Building a Minibinder Against a LysR-Family Substrate-Binding Protein

The target is the LysR family transcriptional regulator substrate-binding protein from Peribacillus frigoritolerans.

Target sequence, possibly one domain of the protein: MTKFLTMQISNWIKEGSVDFGFVNSNVSELNTIPLQEDEMVAVMPVNHPLASSTVVSLEELLKDPYILFEGVIHEPLMIFKQYDFEPDTQYRVYDPYAIMSMIEHGLGISILPKLLLHKCPYNIVTKSISPSIIRTITCAYKDKRVLPIASRYFIDLIIERYREI

Starting binder, 67 residues: MTYVERLPDEAVRAVASFSRRDDVPFEVQVFEAGDLAAVFVSRPGDRRRPPRPRDLPPWRRRRFFLR

In silico complex, binder last:
Amino acid sequence: MTKFLTMQISNWIKEGSVDFGFVNSNVSELNTIPLQEDEMVAVMPVNHPLASSTVVSLEELLKDPYILFEGVIHEPLMIFKQYDFEPDTQYRVYDPYAIMSMIEHGLGISILPKLLLHKCPYNIVTKSISPSIIRTITCAYKDKRVLPIASRYFIDLIIERYREI
Amino acid sequence: MTYVERLPDEAVRAVASFSRRDDVPFEVQVFEAGDLAAVFVSRPGDRRRPPRPRDLPPWRRRRFFLR
């Protein structure tokens, strides 16, 4: 699913239907600028036994039902397959705020991007996981010289802002 | 607010400042799905055709009309 959506952005950029995109992987035949690392974190209810840990192993975390963020984020599933984990994925949810609410109410745990959880309004706990899963948010575009001047200016401002952090 | 809407709000505000500087209206369309986004920036008379939101159920479109 995520590879399909990334390919759609790549095709839109190549055909000129959009001027640039933000992706989590390099795309062929496009210029890319890495902007920011995004850590995936364990998300659990505030009273979860692992909430007192600094870092949470996947083995311990996956003893609980895993709430699957359907259709968009697949990095945890690839790691589960690589390490032969078979979590209970009876809950499959498309809306990240629904996932957070379900976690708050004790239906399970998940692994979500740290950036998604910025200013989260739900009573949930996040913890680093081992092994870590890091993604790089990347700006992709075809060729700055053929972009409208407003889009070039936008890209330059984004690069300047992220480079000077 | 979706995950993508937390991509740098400052960059969106910078486009607005750019538009005011040149006194030329811009339309910015942002297409979002999870942590992915695509951006289309246009001026009046632009003949390019951005993606239609109905074609991609996970994609959400946000529009900013900048003056």
């Amino acid at each position: 699913m995520t590879k399909f959506l990334t390919m759609q952005i790549s095709n839109w950029i190549k055909e000129g239907s959009v001027d640039f995109g933000f992706v989590n992987s390099n795309v062929s035949e496009l210029n890319t600028i890495p902007l920011q690392e995004d850590e995936m974190v364990a998300v659990m209810p505030v009273n979860h036994p692992l909430a007192s840990s600094t870092v949470v192993s996947l083995e311990e975390l996956l003893k609980d039902p895993y709430i699957l963020f359907e259709g968009v984020i697949h990095e945890p599933l690839m790691i589960f397959k690589q390490y032969d984990f078979e979590p209970d994925t009876q809950y499959r949810v498309y809306d990240p705020y629904a996932i957070m609410s379900m976690i708050e109410h004790g239906l399970g745990i998940s692994i979500l991007p740290k950036l998604l959880l910025h200013k989260c309004p739900y009573n949930i706990v996040t913890k680093s996981i081992s092994p870590s899963i890091i993604r790089t948010i990347t700006c992709a575009y075809k060729d700055k010289r053929v972009l409208p001047i407003a889009s070039r200016y936008f890209i330059d401002l984004i690069i300047e802002r992220y480079r000077e952090i | 607010m979706t995950y993508v809407e937390r991509l740098p709000d400052e960059a969106v505000r910078a486009v607005a400042s750019f538009s005011r500087r040149d006194d030329v209206p811009f339309e910015v369309q942002v297409f979002e799905a999870g942590d992915l986004a695509a951006v289309f920036v246009s001026r009046p008379g632009d003949r390019r055709r951005p993606p239609r939101p109905r074609d991609l159920p996970p994609w959400r479109r946000r529009r900013f009309f900048l003056r």

Every structure and outcome here is computed, not measured: each change is judged by how a structure prediction model scores the variant's interface.

Step 1. Three changes fall on helix 1 and one on strand 2: Glu10→Ile + Val15→Ala + Arg21→Gln + Leu36→Met. Leu36 packs against the target's Leu5 and Val23, and Val15 against its Phe154, while Glu10 and Arg21 only graze the target's Arg161 and Tyr153. Together the changes are predicted to be neutral, so the current lead stays as it is. Met36 keeps both of its neighbors and adds the target's Thr6, and Ala15 still reaches Phe154. Swapping one oily side chain for another of similar size probably costs little at position 36.

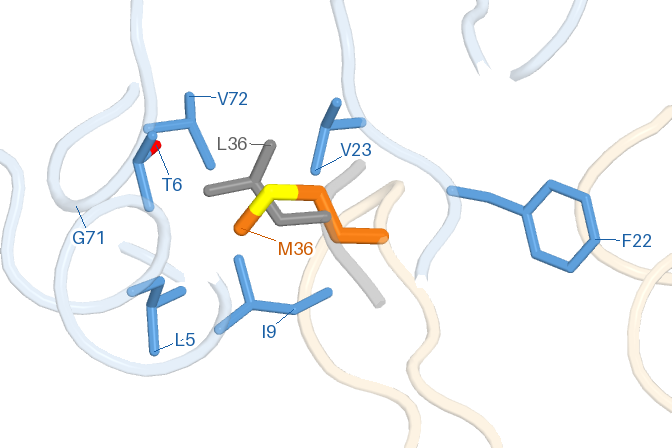
Leu36→Met, with the old side chain in gray, the new one in orange and the target's Leu5, Thr6, Ile9, Phe22, Val23, Gly71 and Val72 in blue. Throughout, dashed lines are the polar contacts of just the one model drawn; a bond that most other predictions lack is treated as absent in the text.

Step 2. Next comes Gly34→Ser + Ala37→Leu. Gly34, in a loop, lies at the edge of the target's Val72. Ala37, on strand 2, packs on the target's Phe22 and pairs with it backbone to backbone. The prediction is again neutral, and neither change is kept. Ser34 now rests properly on Val72, and Leu37 holds both contacts with Phe22, but Val15 loses Phe154. The backbone pairing does not depend on the side chain, which may be why Leu37 is tolerated.

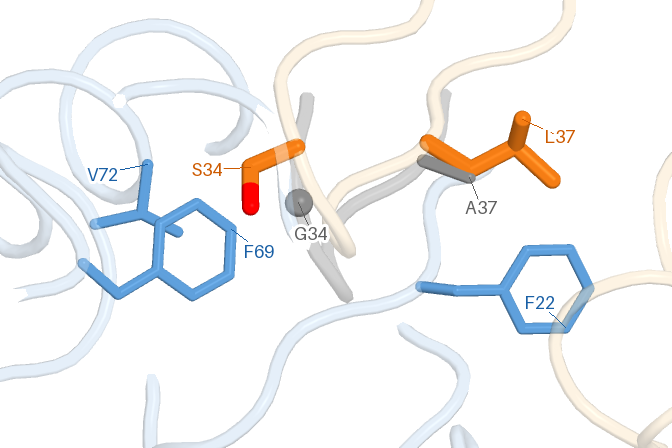
Ala37→Leu and Gly34→Ser, near the target's Phe22, Phe69 and Val72.

Step 3. Four changes arrive together: Leu36→Gly + Ala37→Val + Arg48→Asp + Pro58→Tyr. Leu36 and Ala37 make the strand 2 contacts already described. In the loops, Arg48 forms a salt bridge with the target's Asp19 and packs on its Pro148, and Pro58 packs on Leu5. This set is predicted to be strongly deleterious, and the lead is unchanged. The model no longer places the binder with confidence, so there are no new contacts to read. One likely contributor is Asp48, which would set a negative charge against the target's Asp19, but the four changes cannot be separated.

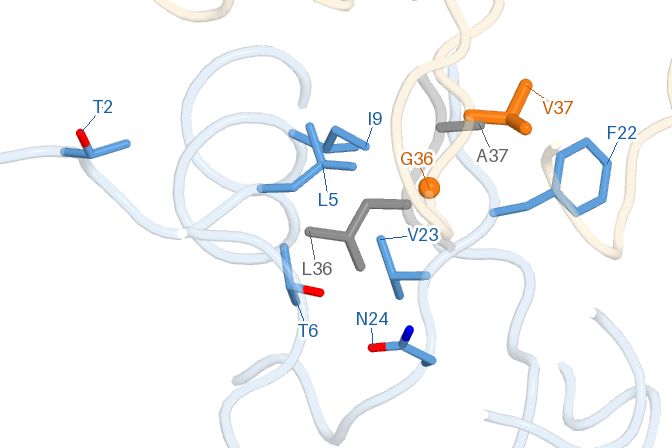
Leu36→Gly and Ala37→Val, with the target's Thr2, Leu5, Thr6, Ile9, Phe22, Val23 and Asn24.

Step 4. Here the pair is Ala14→Leu + Ala38→His. Ala14, on helix 1, packs on the target's Leu157. Ala38, on strand 2, sits among the target's Ile9, Trp12 and Val18. The pair is predicted to be strongly deleterious and is dropped. Again the model offers no trustworthy placement. Histidine is much bulkier than alanine, so crowding at position 38 is a plausible cause, though Leu14 may share the blame.

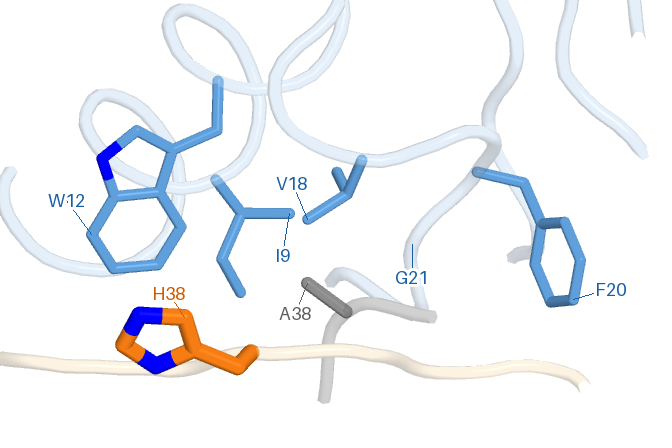
Ala38→His, beside the target's Ile9, Trp12, Val18, Phe20 and Gly21.

Step 5. The changes are Phe26→Gly + Asp35→Ile + Val41→Arg + Pro58→Glu. Phe26, on strand 1, packs on the target's Ala150. Asp35, in a loop, hydrogen-bonds to Asn24 and forms a salt bridge with Arg135, although the target's Asp38, also negative, is close by. Val41 bonds to Asp19 through its backbone, and Pro58 packs on Leu5. The combination is predicted to be deleterious, and the lead stands. The binder shifts on the target. Ile35 turns to the oily Pro113, Leu115, Leu116 and Ile137, Gly26 touches nothing steadily, and Glu58 ends up beside the target's Asp95. Losing the charge pairing with Arg135 probably hurts, but it is one loss among several.

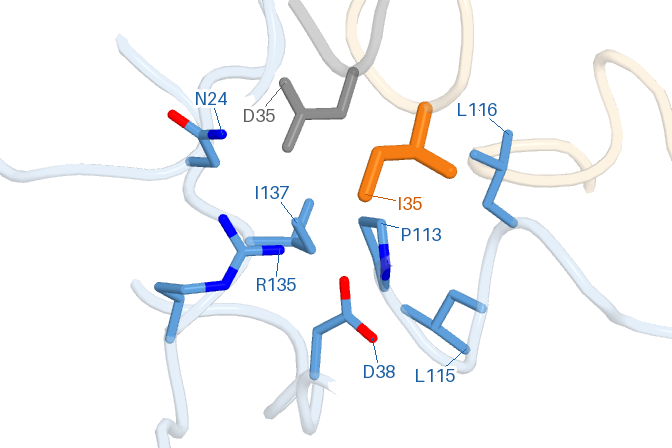
Asp35→Ile, with the target's Asn24, Asp38, Pro113, Leu115, Leu116, Arg135 and Ile137.

Step 6. Now Ala14→Trp + Phe40→Tyr + Arg49→Thr + Pro50→His. Ala14 packs on the target's Leu157, and Phe40, on strand 2, on its Ser17 and Val18. The loop residues Arg49 and Pro50 only brush Ser17. The set is predicted to be deleterious, and none of it is carried forward. Trp14 actually gains Phe154 while keeping Leu157, whereas Tyr40 keeps Val18 and loses Ser17. The contacts do not account for the drop.

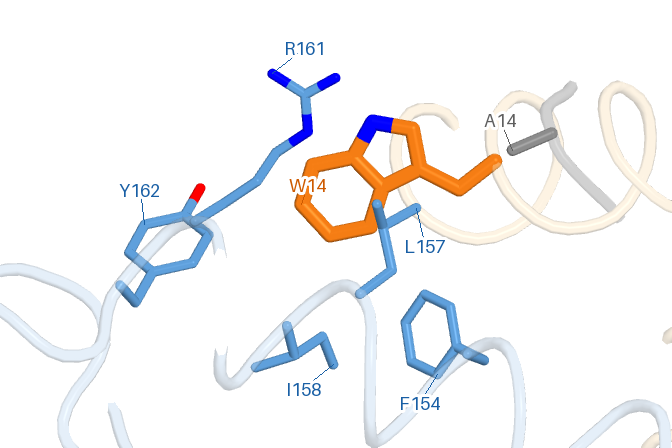
Ala14→Trp, with the target's Phe154, Leu157, Ile158, Arg161 and Tyr162.

Step 7. Two changes follow, Ala11→Val + Gly34→Met. Ala11, on helix 1, packs on the target's Phe154, and Gly34 skims Val72. The prediction is strongly deleterious, so the lead holds. No confident placement survives to show what the new side chains do. Both are larger than the ones they replace, and a lack of room is a reasonable guess.

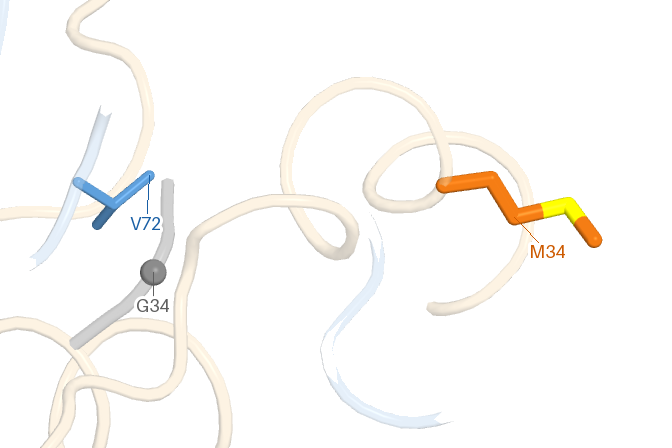
Gly34→Met, the variant laid onto the earlier design's pose, with the target's Val72.

Step 8. The changes are Leu7→Val + Pro50→Gln. Leu7, on helix 1, packs on the target's Phe22 and Ile137, and Pro50 merely brushes Ser17. The pair is predicted to be strongly deleterious and goes no further. The placement is lost once more. Valine is smaller than leucine, so a poorer fill against those oily residues may be the reason.

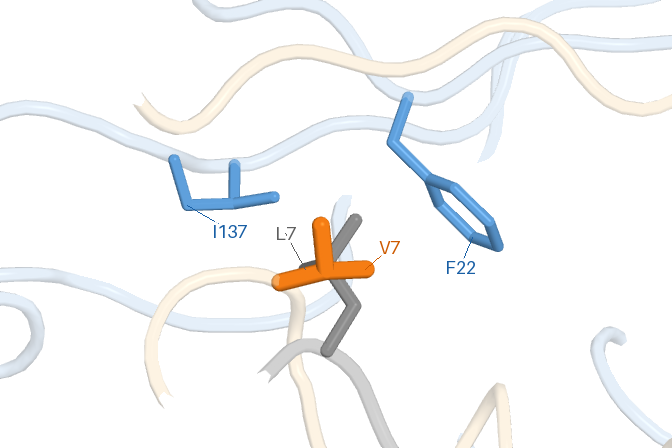
Leu7→Val, with the target's Phe22 and Ile137.

Step 9. Both changes are in loops: Arg49→Gln + Trp59→Tyr. Arg49 touches the target's Ser17 only lightly. Trp59 packs on Leu5, Ile9 and Trp12 and hydrogen-bonds to Gln8. This pair is predicted to be beneficial, and both changes join the current lead. Tyr59 keeps all of those contacts and adds a hydrogen bond to the backbone of Leu5, while Gln49 bonds to Ser17 through its own backbone. Tyrosine, both aromatic and polar, seems to suit this mixed patch, though the gain cannot be assigned to either change alone.

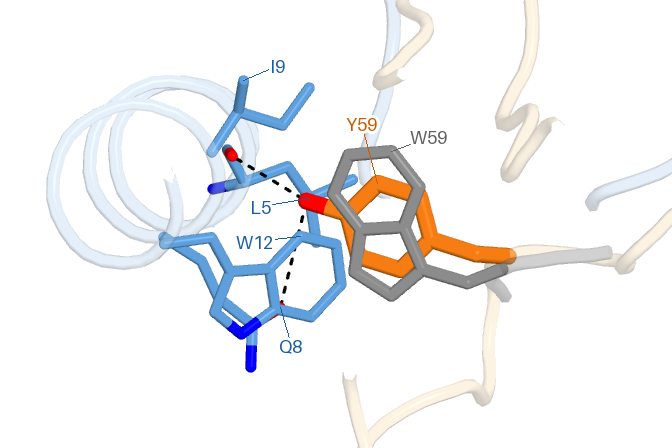
Trp59→Tyr, with the target's Leu5, Gln8, Ile9 and Trp12.

Step 10. From the new lead, the set is Leu7→Gln + Ala11→Val + Ala38→Met + Tyr59→Leu. Leu7 now packs on the target's Phe22 and Leu35, and Ala11 on its Phe20 and Phe154. Ala38 and Tyr59 sit as before. The set is predicted to be strongly deleterious, and the lead does not move. Leu59 loses every steady contact, Gln7 keeps only Phe22, and Met38 and Val11 hold their neighbors. Leucine cannot replace tyrosine's hydrogen bonds, which probably explains part of the fall.

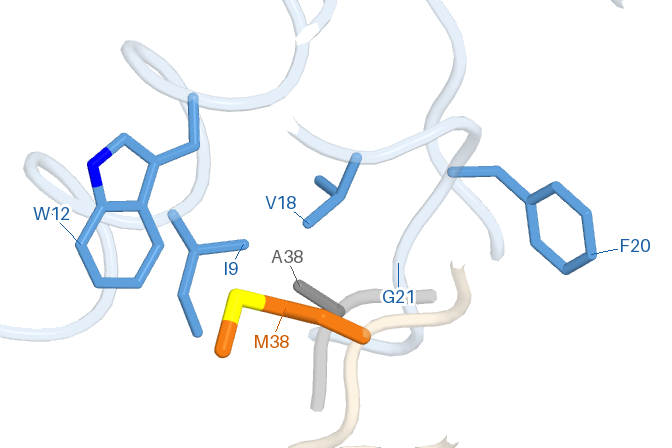
Ala38→Met, beside the target's Ile9, Trp12, Val18, Phe20 and Gly21.

Step 11. This time it is Tyr3→Lys + Leu7→Arg + Ala38→Val + Tyr59→Glu. Tyr3, on helix 1, has no steady contact in the lead; the other three make the contacts given in step 10. The prediction is strongly deleterious, and all four are discarded. The model finds no reliable placement. Putting charge at position 7, against the target's oily Phe22 and Leu35, is a likely part of the trouble.

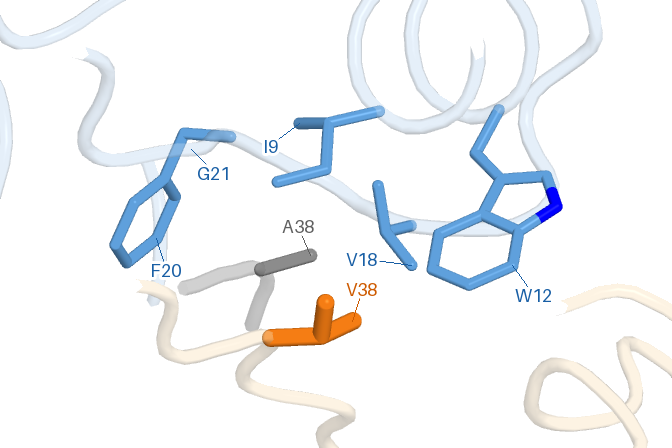
Ala38→Val, the variant laid onto the earlier design's pose, with the target's Ile9, Trp12, Val18, Phe20 and Gly21.

Step 12. The changes are Pro8→Ala + Leu36→Val + Phe40→Arg + Leu56→Ala. Pro8, on helix 1, packs on the target's Phe22, Leu36 on Leu5 and Val23, and Phe40 on Ser17 and Val18. Leu56, in a loop, just grazes Trp12. Together they are predicted to be beneficial, and all four enter the current lead. Arg40 hydrogen-bonds to the backbone of Ser17 and still packs on Val18. Val36 trades Val23 for Ile9, and Tyr3 now packs on Gln36 and Ile137. The new polar contact from Arg40 may help, but no single change can claim the credit.

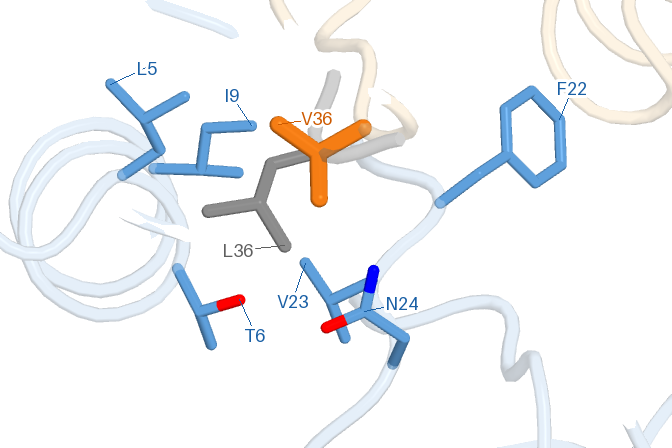
Leu36→Val, with the target's Leu5, Thr6, Ile9, Phe22, Val23 and Asn24.

Step 13. Two loop prolines change, Pro53→Arg + Pro58→Arg. Pro53 has no steady contact, and Pro58 scarcely meets the target's Leu5. The outcome is predicted to be neutral, and the lead keeps its prolines. Arg58 packs on Tyr94, Arg53 finds nothing, and Arg48 loses its hydrogen bond to the backbone of Gly16. With so little contact there to begin with, a small effect is unsurprising.

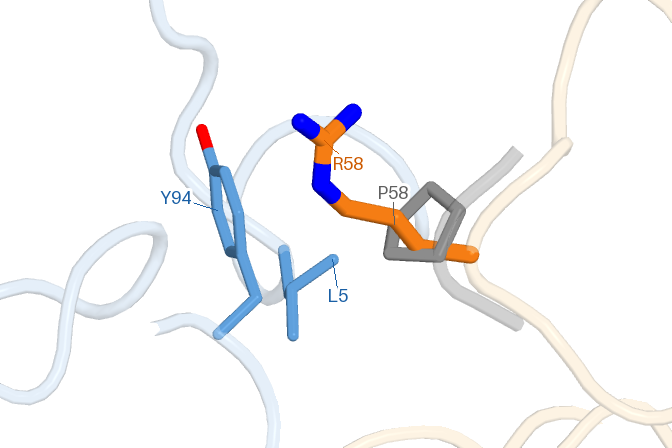
Pro58→Arg, with the target's Leu5 and Tyr94.

Step 14. The set is Leu7→Ile + Ala8→Leu + Ala33→Gly + Pro57→Ile. Leu7 packs on the target's Phe22 and Leu35, Ala8 grazes Phe22, Ala33 on strand 1 packs on Leu5, and Pro57 is free. It is predicted to be strongly deleterious, and the lead remains. Leu8 takes over Phe22, while Ile7 moves to Ile158 and Tyr162. Ile57 gains Phe4, Leu5 and Gln8, yet Ala11 loses Phe20. The larger side chain at position 8 may be displacing Leu7's usual contacts.

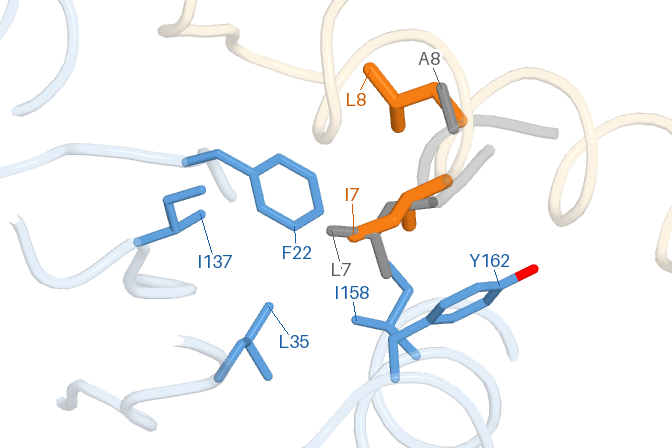
Leu7→Ile and Ala8→Leu, with the target's Phe22, Leu35, Ile137, Ile158 and Tyr162.

Step 15. Now Met1→Leu + Ala8→Asp + Ala38→Trp + Pro51→Ile. Met1 brushes the target's Tyr97 and Ala8 its Phe22. Ala38 packs on Ile9, Trp12 and Val18, and the loop residue Pro51 on Trp12, Ser17 and Val18. The prediction is strongly deleterious, and nothing is adopted. Trp38 keeps its three neighbors, but Ile51 loses Ser17, and Leu7 and Ala11 lose Leu35 and Phe20. Tryptophan's bulk probably forces neighboring parts to adjust.

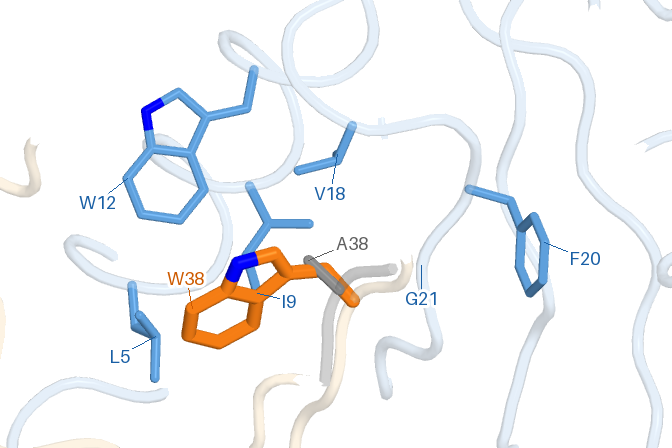
Ala38→Trp, with the target's Leu5, Ile9, Trp12, Val18, Phe20 and Gly21.

Step 16. The pair is Ala11→Leu + Pro58→Lys. Ala11 packs on the target's Phe20 and Phe154, and Pro58 grazes Leu5. It is predicted to be strongly deleterious, and the lead stays put. Leu11 adds Ile158 to its contacts, but Val4 loses Phe22 and Leu7 loses Leu35. Lys58 comes near the target's Lys3, a like charge. The extra bulk at position 11 may cost more around it than it gains.

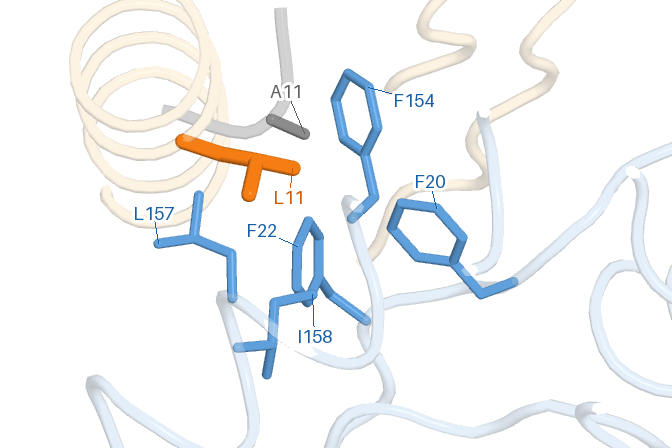
Ala11→Leu, with the target's Phe20, Phe22, Phe154, Leu157 and Ile158.

Step 17. Two polar changes on helix 1 come next, Ser17→Arg + Arg21→Glu. Both old residues only skim the target's Tyr153. The pair is predicted to be neutral and is not carried forward. Arg17 still skims Tyr153, and Glu21 has no steady contact. Residues this marginal probably have little to lose.

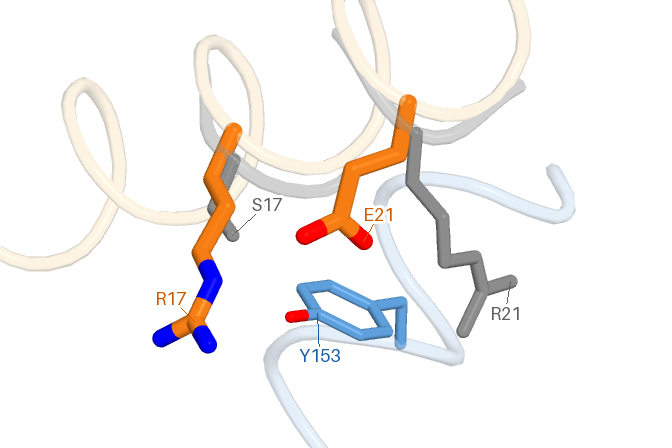
Ser17→Arg and Arg21→Glu, with the target's Tyr153.

Step 18. The changes are Ala11→Leu + Asp35→Ile. Ala11 packs on the target's Phe20 and Phe154. Asp35 hydrogen-bonds to Asn24 through both backbone and side chain, forms a salt bridge with Arg135 and packs on Val72, with Asp38 still nearby. The pair is predicted to be strongly deleterious and is set aside. Ile35 packs on Pro113 and Leu116 instead, Leu11 keeps only Phe154, and Tyr59 loses its bond to the backbone of Leu5. An uncharged side chain cannot answer Arg135, a likely share of the loss.

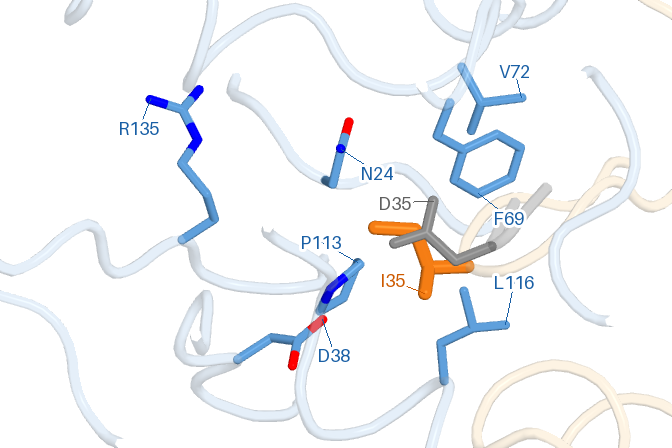
Asp35→Ile, with the target's Asn24, Asp38, Phe69, Val72, Pro113, Leu116 and Arg135.

Step 19. The pair is Phe18→Asn + Asp35→Gly. Phe18, on helix 1, packs on the target's Ile149, Ala150 and Tyr153, and Asp35 makes the contacts listed in step 18. The prediction is deleterious, and the lead is kept. Asn18 holds only Tyr153, and Gly35 does no more than graze Phe22. A small polar side chain at 18 and none at 35 probably both weaken the modelled interface.

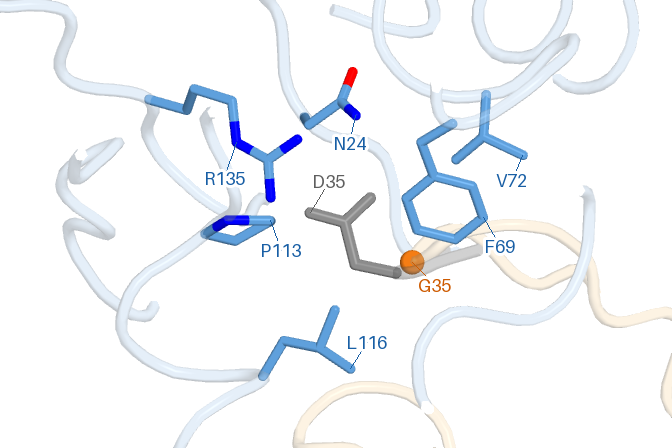
Asp35→Gly, with the target's Asn24, Phe69, Val72, Pro113, Leu116 and Arg135.

The best design is therefore the lead from step 12, which carries Pro8→Ala, Leu36→Val, Phe40→Arg, Arg49→Gln, Leu56→Ala and Trp59→Tyr. Against the start, these changes together are predicted to be strongly beneficial.

Final design: MTYVERLADEAVRAVASFSRRDDVPFEVQVFEAGDVAAVRVSRPGDRRQPPRPRDAPPYRRRRFFLR

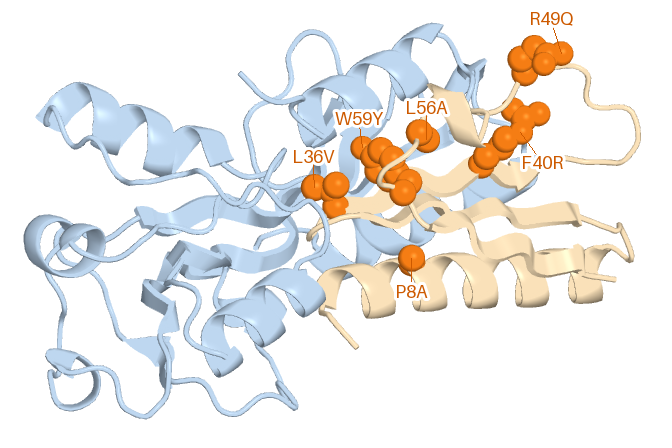
The whole final complex, with the target in pale blue, the binder in pale orange and the side chains that differ from the start as orange spheres.

What does this target want from a binder? The predictions favor a helix with leucine at 7 facing the target's Phe22 and Leu35, and small alanine at 11 beside Phe20 and Phe154. Every replacement tried at either position falls in a strongly deleterious set, though always with other changes. On strand 2, Ala38 follows the same pattern: histidine, methionine, valine and tryptophan all sit in failing sets, so bulk there is best avoided. Position 36 favors a medium-sized oily side chain, with glycine a poor prospect. Position 40 appears to accept arginine, which reaches the backbone of Ser17. In the loops, Asp35 looks worth keeping for Asn24 and Arg135, since isoleucine and glycine both appear only in deleterious sets. Position 59 favors an aromatic residue that can also hydrogen-bond, tyrosine above all. Arg48 pairs with the target's Asp19, so a negative charge there is a poor bet. Positions 17 and 21 look free to vary. Most of these lessons come from grouped changes, so they are leads for single-change tests, not settled rules.